Student: The target is a diguanylate cyclase from Alphaproteobacteria.

Target sequence: MEDREKKRLQTLHGYRLLDTPPEPEFDDVVRRAAERFGTPIALMSLVDADRQWFKAKVGLDVDETPRSVAFCAYAIQGDDVMVVEDARDDERFSRNPLVLDDPSIRFYAGAPVTAEGGDKLGTICIIDRRPRHDFSEADREALTKLAAEVSRMLGSAKEMARTG

Starting minibinder: SEDEERELRRLYRQVMRTLRRAVRGSKNEGESREIDRDVDEGLRNAEELARIIARVRDEEERRYLSAVHDWLIRRLRKARRLVAEARRRRQ

Backbone model:
């Protein structure tokens, strides 16, 4: 709903994370995601009104994309890890420029990063240029735990900004 | 349509190549001039694509193509800024 999205964006902007320099703690989570799942790309993506912006990234040279091409924009609509086994077979993504050209996304898994109060701000996600058809329940749990680490870090960062 | 998507992909590849080179920093004058020419060409191609997108009748498709197109223009301008910044640091 439009009111729910306004609230979500207000929450996101309140963390003052957008367009800020990289931070080691978020970089570490994203690096561990890439290592755990053996993917060439892993991101902490924040879904803004018109774009997704990457607070931390491995394997990607851009800091943002339009929201219209963001897999993460779909992932934040649900509570669970969103898994796309082969983007070429998914109607939502098969004609997406990120699938048709560099980085040539095939596999995507994204776990929502959730603020206190329940708003989903973005994801921790992993991306591969090869399809994966056996992303297990244990894999989903592992990615969810990484997103939970980020969610806890966001709470701490917001607390420090209020007291600083 | 398929033609608009093909032109968007061509522009996308051009823009991403140009941005990656600019992000790595230009170490010589020749590379800086090449990046500027690539940006100018990209902006000309973007103008042509914008006219094509304006004729797309399906509103959702037009909004999608416009959003990606606008983002690509912002990336081209970023590449120019990065080159200009590198040039100033050498002075």
């Amino acid at each position: 709903m439009e009111d729910r999205e306004k609230k979500r964006l207000q929450t996101l902007h309140g963390y003052r994370l957008l367009d800020t320099p990289p931070e080691p703690e978020f970089d570490d989570v994203v690096r561990r995601a890439a290592e755990r799942f053996g993917t060439p790309i892993a991101l902490m993506s924040l879904v803004d009104a018109d774009r997704q912006w990457f607070k931390a990234k491995v394997g990607l040279d851009v800091d943002e994309t339009p929201r219209s091409v963001a897999f993460c924009a779909y992932a934040i609509q649900g509570d669970d890890v969103m898994v796309v086994e082969d983007a070429r077979d998914d109607e939502r993504f098969s004609r997406n420029p990120l699938v048709l050209d560099d980085p040539s996304i095939r596999f995507y898994a994204g776990a929502p990063v959730t603020a206190e109060g329940g708003d989903k701000l973005g994801t921790i996600c992993i991306i591969d240029r090869r399809p994966r058809h056996d992303f297990s329940e244990a894999d989903r749990e592992a990615l969810t735990k990484l997103a939970a680490e980020v969610s806890r870090m966001l709470g701490s960062a917001k607390e420090m900004a209020r007291t600083g | 349509s398929e033609d608009e998507e093909r032109e968007l992909r061509r522009l996308y590849r051009q823009v991403m190549r140009t941005l990656r080179r600019a992000v790595r920093g230009s170490k010589n004058e020749g590379e800086s001039r090449e990046i500027d020419r690539d940006v100018d060409e990209g902006l000309r191609n973007a103008e042509e694509l914008a006219r094509i997108i304006a004729r797309v009748r399906d509103e959702e498709e037009r909004r999608y193509l416009s959003a990606v197109h606008d983002w690509l223009i912002r990336r081209l301008r970023k590449a120019r800024r990065l080159v200009a910044e590198a040039r100033r640091r050498r002075q």

Tutor: All structures and outcomes here are computed rather than measured, so real binding may differ.

Student: What does Trp71Leu do to the binder?

Tutor: Trp71, in helix 3, lies against the target's Glu64, Thr65 and Pro66 and hydrogen bonds to the Glu64 backbone. The mutation is predicted to destabilize the complex, leaving no reliable placement for the binder. Leucine probably cannot replace the broad ring and its hydrogen bond donor, so tryptophan stays.

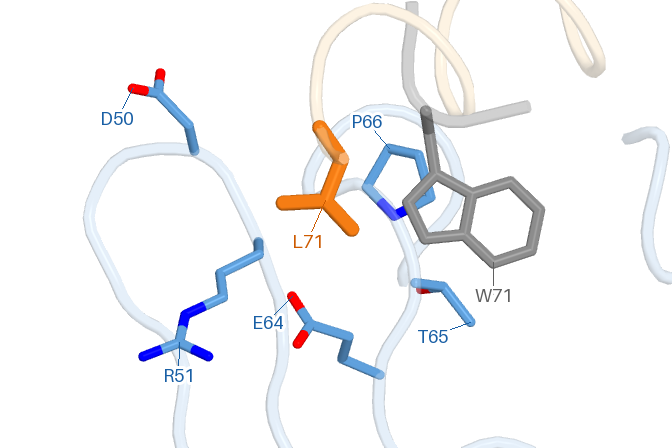
Trp71Leu, with the old side chain in gray, the new in orange, and target residues including Glu64, Thr65 and Pro66 in blue. Only one of the repeated predictions is pictured each time, with dashes for its possible hydrogen bonds; some don't hold up in repeat predictions, and the text doesn't count them.

Student: And Glu5Asp with Tyr64Val?

Tutor: Glu5, in helix 1, forms a salt bridge with target Arg95, while Tyr64, in helix 3, rests on target Ser68 and Val69. Predicted affinity is about unchanged, and the parent sequence stays. Aspartate keeps the bridge, but valine only grazes the tyrosine's partners. New contacts may compensate: binder Val68 meets target Pro66, and Trp71 gains a hydrogen bond to target Glu64.

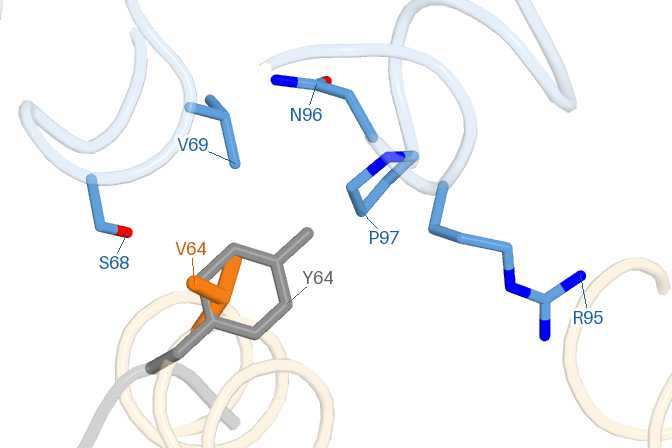
Tyr64Val beside target Ser68, Val69 and Pro97.

Student: What about Arg9Gly?

Tutor: Arg9, in helix 1, contacts target Leu100 and Asp101. This variant comes out behind in the prediction and is dropped. Its docking is too uncertain to read, but glycine removes the side chain and tends to loosen helices, and either could contribute.

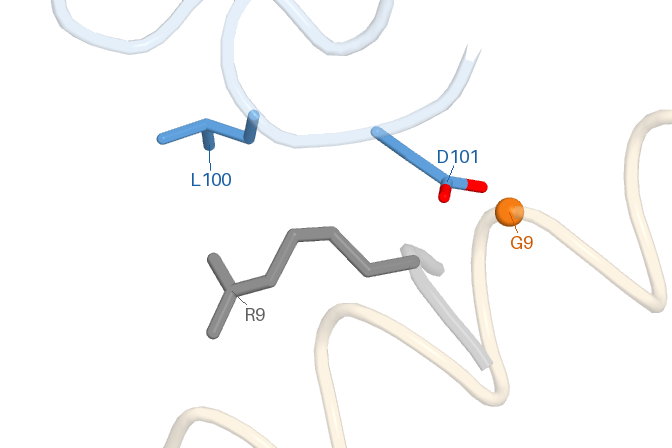
Arg9Gly beside target Leu100 and Asp101.

Student: How do Glu4Ala and Arg20Lys fare together?

Tutor: Both are in helix 1. Glu4 has no lasting contact with the target, while Arg20 leans on target Asp61 and forms a salt bridge with Asp102. Predicted affinity increases greatly, and this becomes the parent sequence. Ala4 stays clear, and Lys20 keeps only the Asp102 bridge. Elsewhere, Arg9 gains a bridge to target Asp101 and Trp71 reaches target Val62, while Arg75 stops resting on target Glu64. The interface may settle into a better fit, but neither mutation can be credited alone.

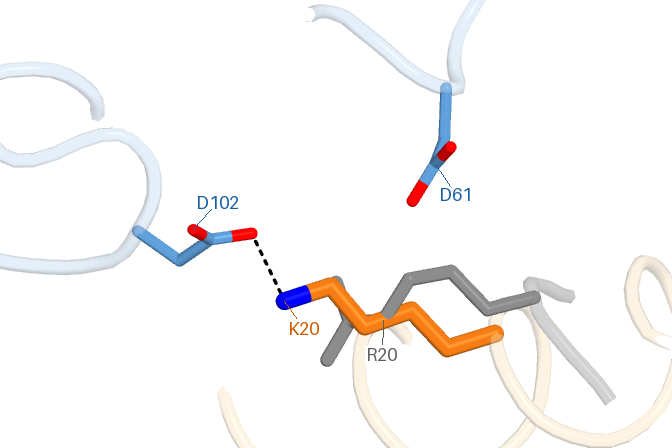
Arg20Lys beside target Asp61 and Asp102.

Student: What happens with Leu19Tyr?

Tutor: Leu19, in helix 1, only brushes target Val62. The variant is predicted to bind much more tightly and is carried forward. Tyrosine lies against target Asp61 and Val62 and hydrogen bonds to the Asp61 backbone. Its ring likely covers a part of this loop that leucine hardly reaches.

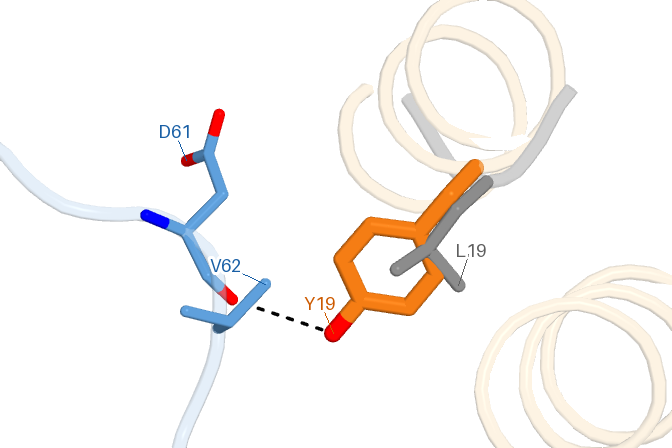
Leu19Tyr beside target Asp61 and Val62.

Student: And Tyr12Phe with Tyr64Leu?

Tutor: Tyr12, in helix 1, sits on target Pro97 and Asp101 and hydrogen bonds to the Asp102 backbone. Tyr64 still contacts target Ser68 and Val69. Predicted affinity decreases, so both tyrosines stay. Phe12 keeps the ring contacts and adds target Leu98 but lacks the hydrogen bond, while Leu64 just skims Ser68. Either loss could matter, though the earlier tolerance of valine at 64 casts suspicion on the missing hydroxyl at 12.

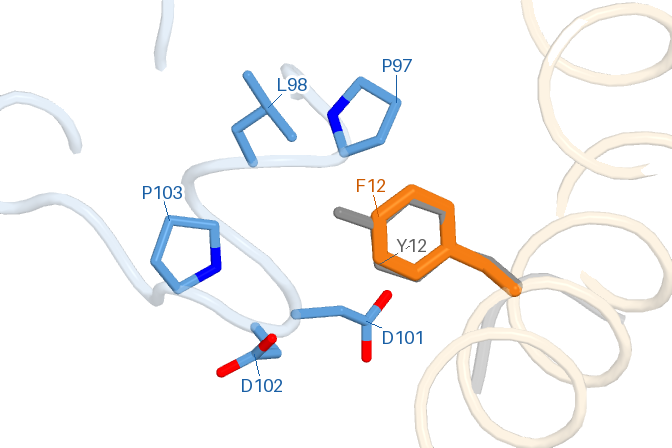
Tyr12Phe beside target Pro97, Leu98, Asp101 and Asp102.

Student: What does Arg75Leu do?

Tutor: In the parent sequence, Arg75 of helix 3 forms a salt bridge with target Asp63. The mutation is predicted to stabilize the complex and is kept. Leucine gives up the bridge and settles against target Val62, which binder Met16, Tyr19 and Trp71 also contact. Enclosing that nonpolar side chain is plausibly worth more than a charge pair that competes with water.

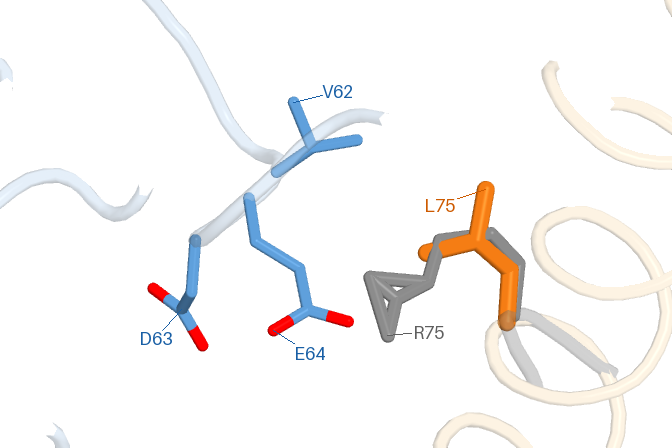
Arg75Leu beside target Val62, Asp63 and Glu64.

Student: How about Val68Ile with His69Asn?

Tutor: Both lie in the binder's helix 3. Val68 lightly touches target Pro66, Val69 and Pro97, and His69 has no consistent partner on the target. The variant comes out level in the prediction and is not kept. Isoleucine fits more closely against Val69 and Pro97, while Asn69 stays unengaged. The contacts don't explain why the closer fit brings no gain.

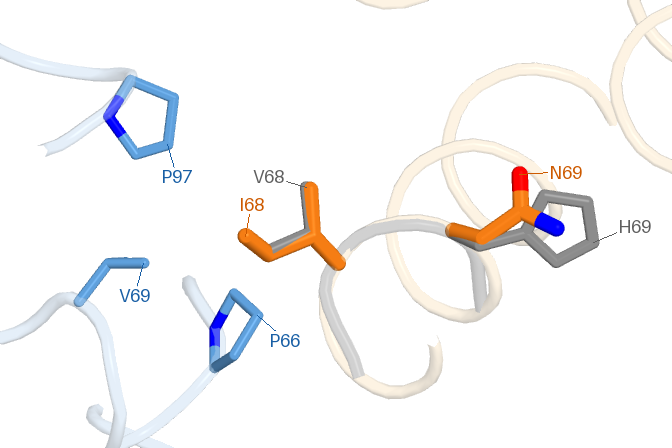
Val68Ile and His69Asn, with target Pro66, Val69 and Pro97.

Student: And Tyr64Trp?

Tutor: Tyr64 has target Ser68 and Val69 as partners. The complex is predicted to be about as stable, so tyrosine remains. Tryptophan holds on to Val69 and exchanges Ser68 for Pro97, apparently an even trade.

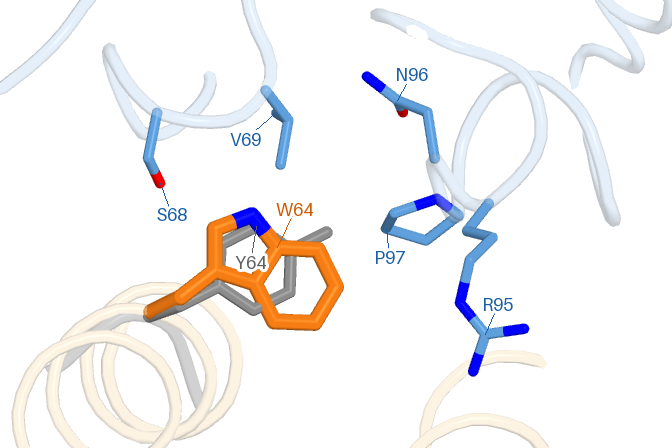
Tyr64Trp beside target Ser68, Val69 and Pro97.

Student: What comes of Val23Tyr?

Tutor: Val23, in helix 1, makes glancing contact with target Asp61. Predicted affinity hardly moves, and the parent sequence stands. Tyrosine presses against Asp61 and hydrogen bonds to target Lys57, but binder Met16 loses its hold on target Val62. The gain and loss may cancel.

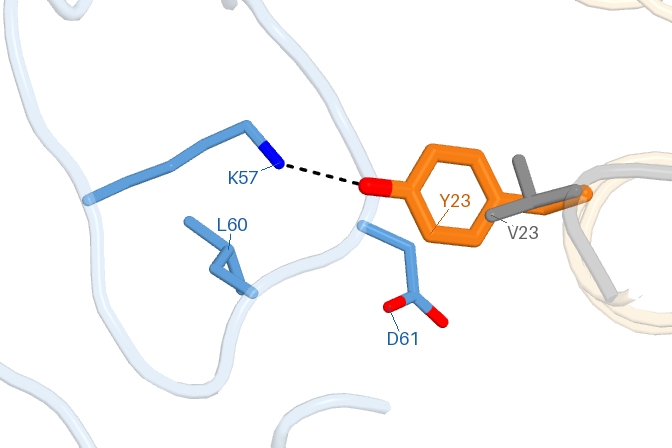
Val23Tyr beside target Lys57, Leu60 and Asp61.

Student: What about Arg9Asn?

Tutor: Arg9 now rests on target Leu100 and forms a salt bridge with Asp101. The variant is predicted to bind about as tightly and is not adopted. Asparagine only grazes target Pro97, Leu100 and Asp101, so the bridge seems dispensable here. Glycine's setback may therefore reflect backbone flexibility, although it occurs in a different parent sequence.

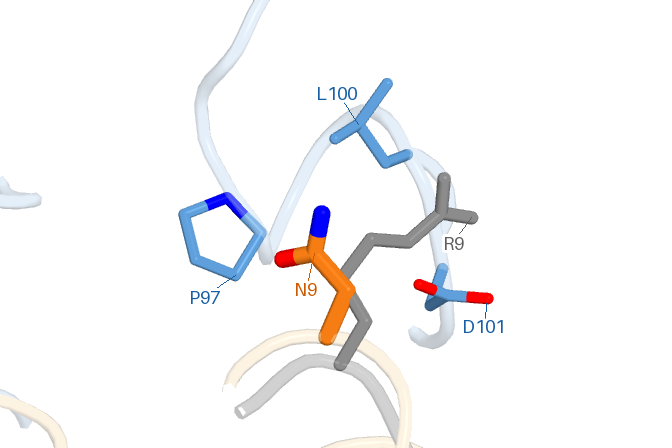
Arg9Asn beside target Pro97, Leu100 and Asp101.

Student: And Val68Ile by itself?

Tutor: Binder Val68 is still just within reach of target Pro66, Val69 and Pro97. The prediction shows a near tie, so valine stays. Isoleucine again sits closer to Val69 and Pro97, and the matching outcome suggests that His69Asn hides no benefit in the paired variant.

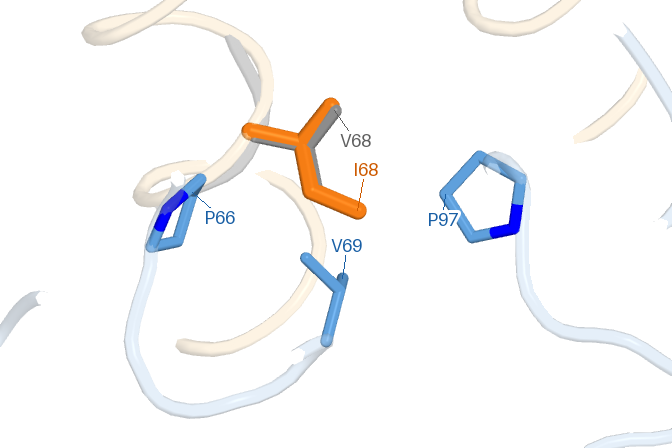
Val68Ile beside target Pro66, Val69 and Pro97.

Student: How does Tyr19Phe fare?

Tutor: Tyr19 covers target Asp61 and Val62 and hydrogen bonds to the Asp61 backbone. Predicted affinity holds about steady, and tyrosine is retained. Phenylalanine covers the same residues without that bond, which suggests that the ring supplies most of the advantage over leucine.

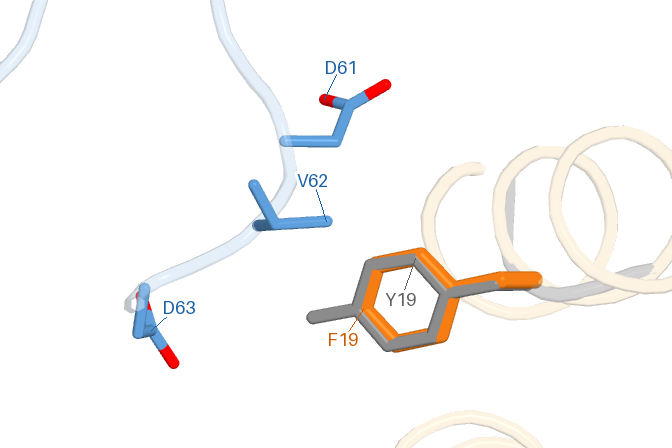
Tyr19Phe beside target Asp61, Val62 and Asp63.

Student: What about Lys27Asp with Arg33Asp?

Tutor: Lys27 is in a binder loop and Arg33 in helix 2, and neither engages the target consistently. The variant comes out neither ahead nor behind in the prediction and is set aside. The aspartates find no partners either, so these charge reversals are probably too remote to matter.

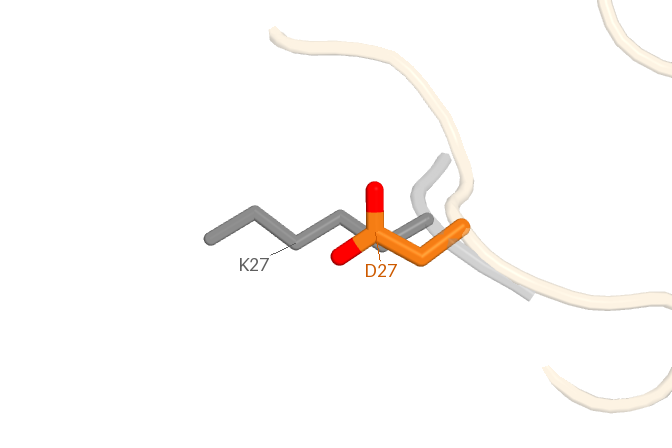
Lys27Asp, with no target residue near enough to be drawn.

Student: And Tyr12His?

Tutor: Tyr12 lies on target Pro97 and Asp101, hydrogen bonded to the Asp102 backbone. Predicted stability is much the same, and the parent sequence is unchanged. Histidine preserves all these contacts, likely because it too combines a ring with a hydrogen bond donor. Elsewhere, binder Met16, Tyr64 and Ala67 pick up target Asp102, Pro97 and Pro66, respectively, while Trp71 no longer rests against target Glu64.

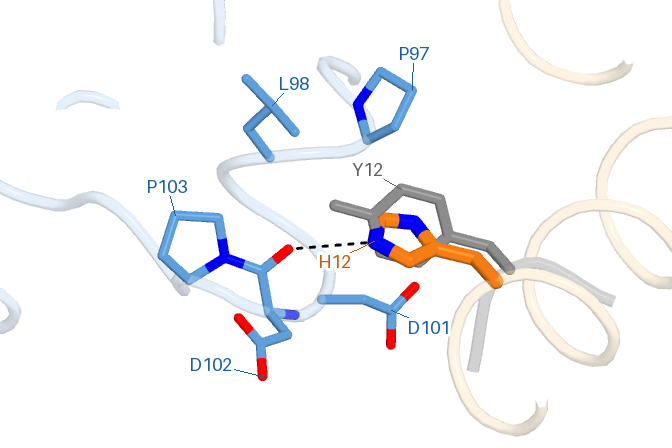
Tyr12His beside target Pro97, Asp101 and Asp102.

Student: Which design is best overall?

Tutor: The one carrying Glu4Ala, Leu19Tyr, Arg20Lys and Arg75Leu. It is predicted to bind far more tightly than the start, with a confidently modelled interface.

Its sequence: SEDAERELRRLYRQVMRTYKRAVRGSKNEGESREIDRDVDEGLRNAEELARIIARVRDEEERRYLSAVHDWLIRLLRKARRLVAEARRRRQ

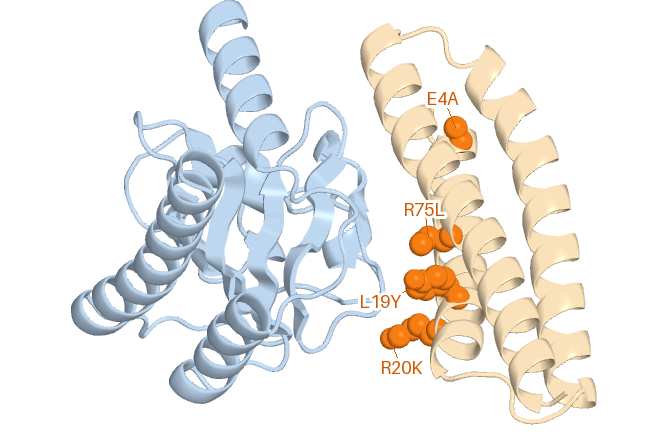
The final complex, with the target pale blue, the binder pale orange, and side chains that differ from the start as orange spheres.

Student: So what does this target want from a binder?

Tutor: The predictions favor nonpolar side chains from helices 1 and 3 gathered around target Val62: an aromatic ring at 19, leucine at 75, and tryptophan at 71, which also spans target Glu64 to Pro66. Met16 joins them but is never varied. Position 12 appears to suit a ring that can hydrogen bond to the target's Asp102 backbone, such as tyrosine or histidine.

Around this core, binder Arg9, Arg13, Lys20, Arg74 and Lys78 meet the target's acidic residues, and Glu5 pairs with target Arg95, though not every salt bridge seems needed. Lysine at 20 is favored together with alanine at 4. Extra bulk at 23, 64 or 68 brings no predicted gain. The models argue against leucine at 71, glycine at 9, and phenylalanine at 12 combined with leucine at 64.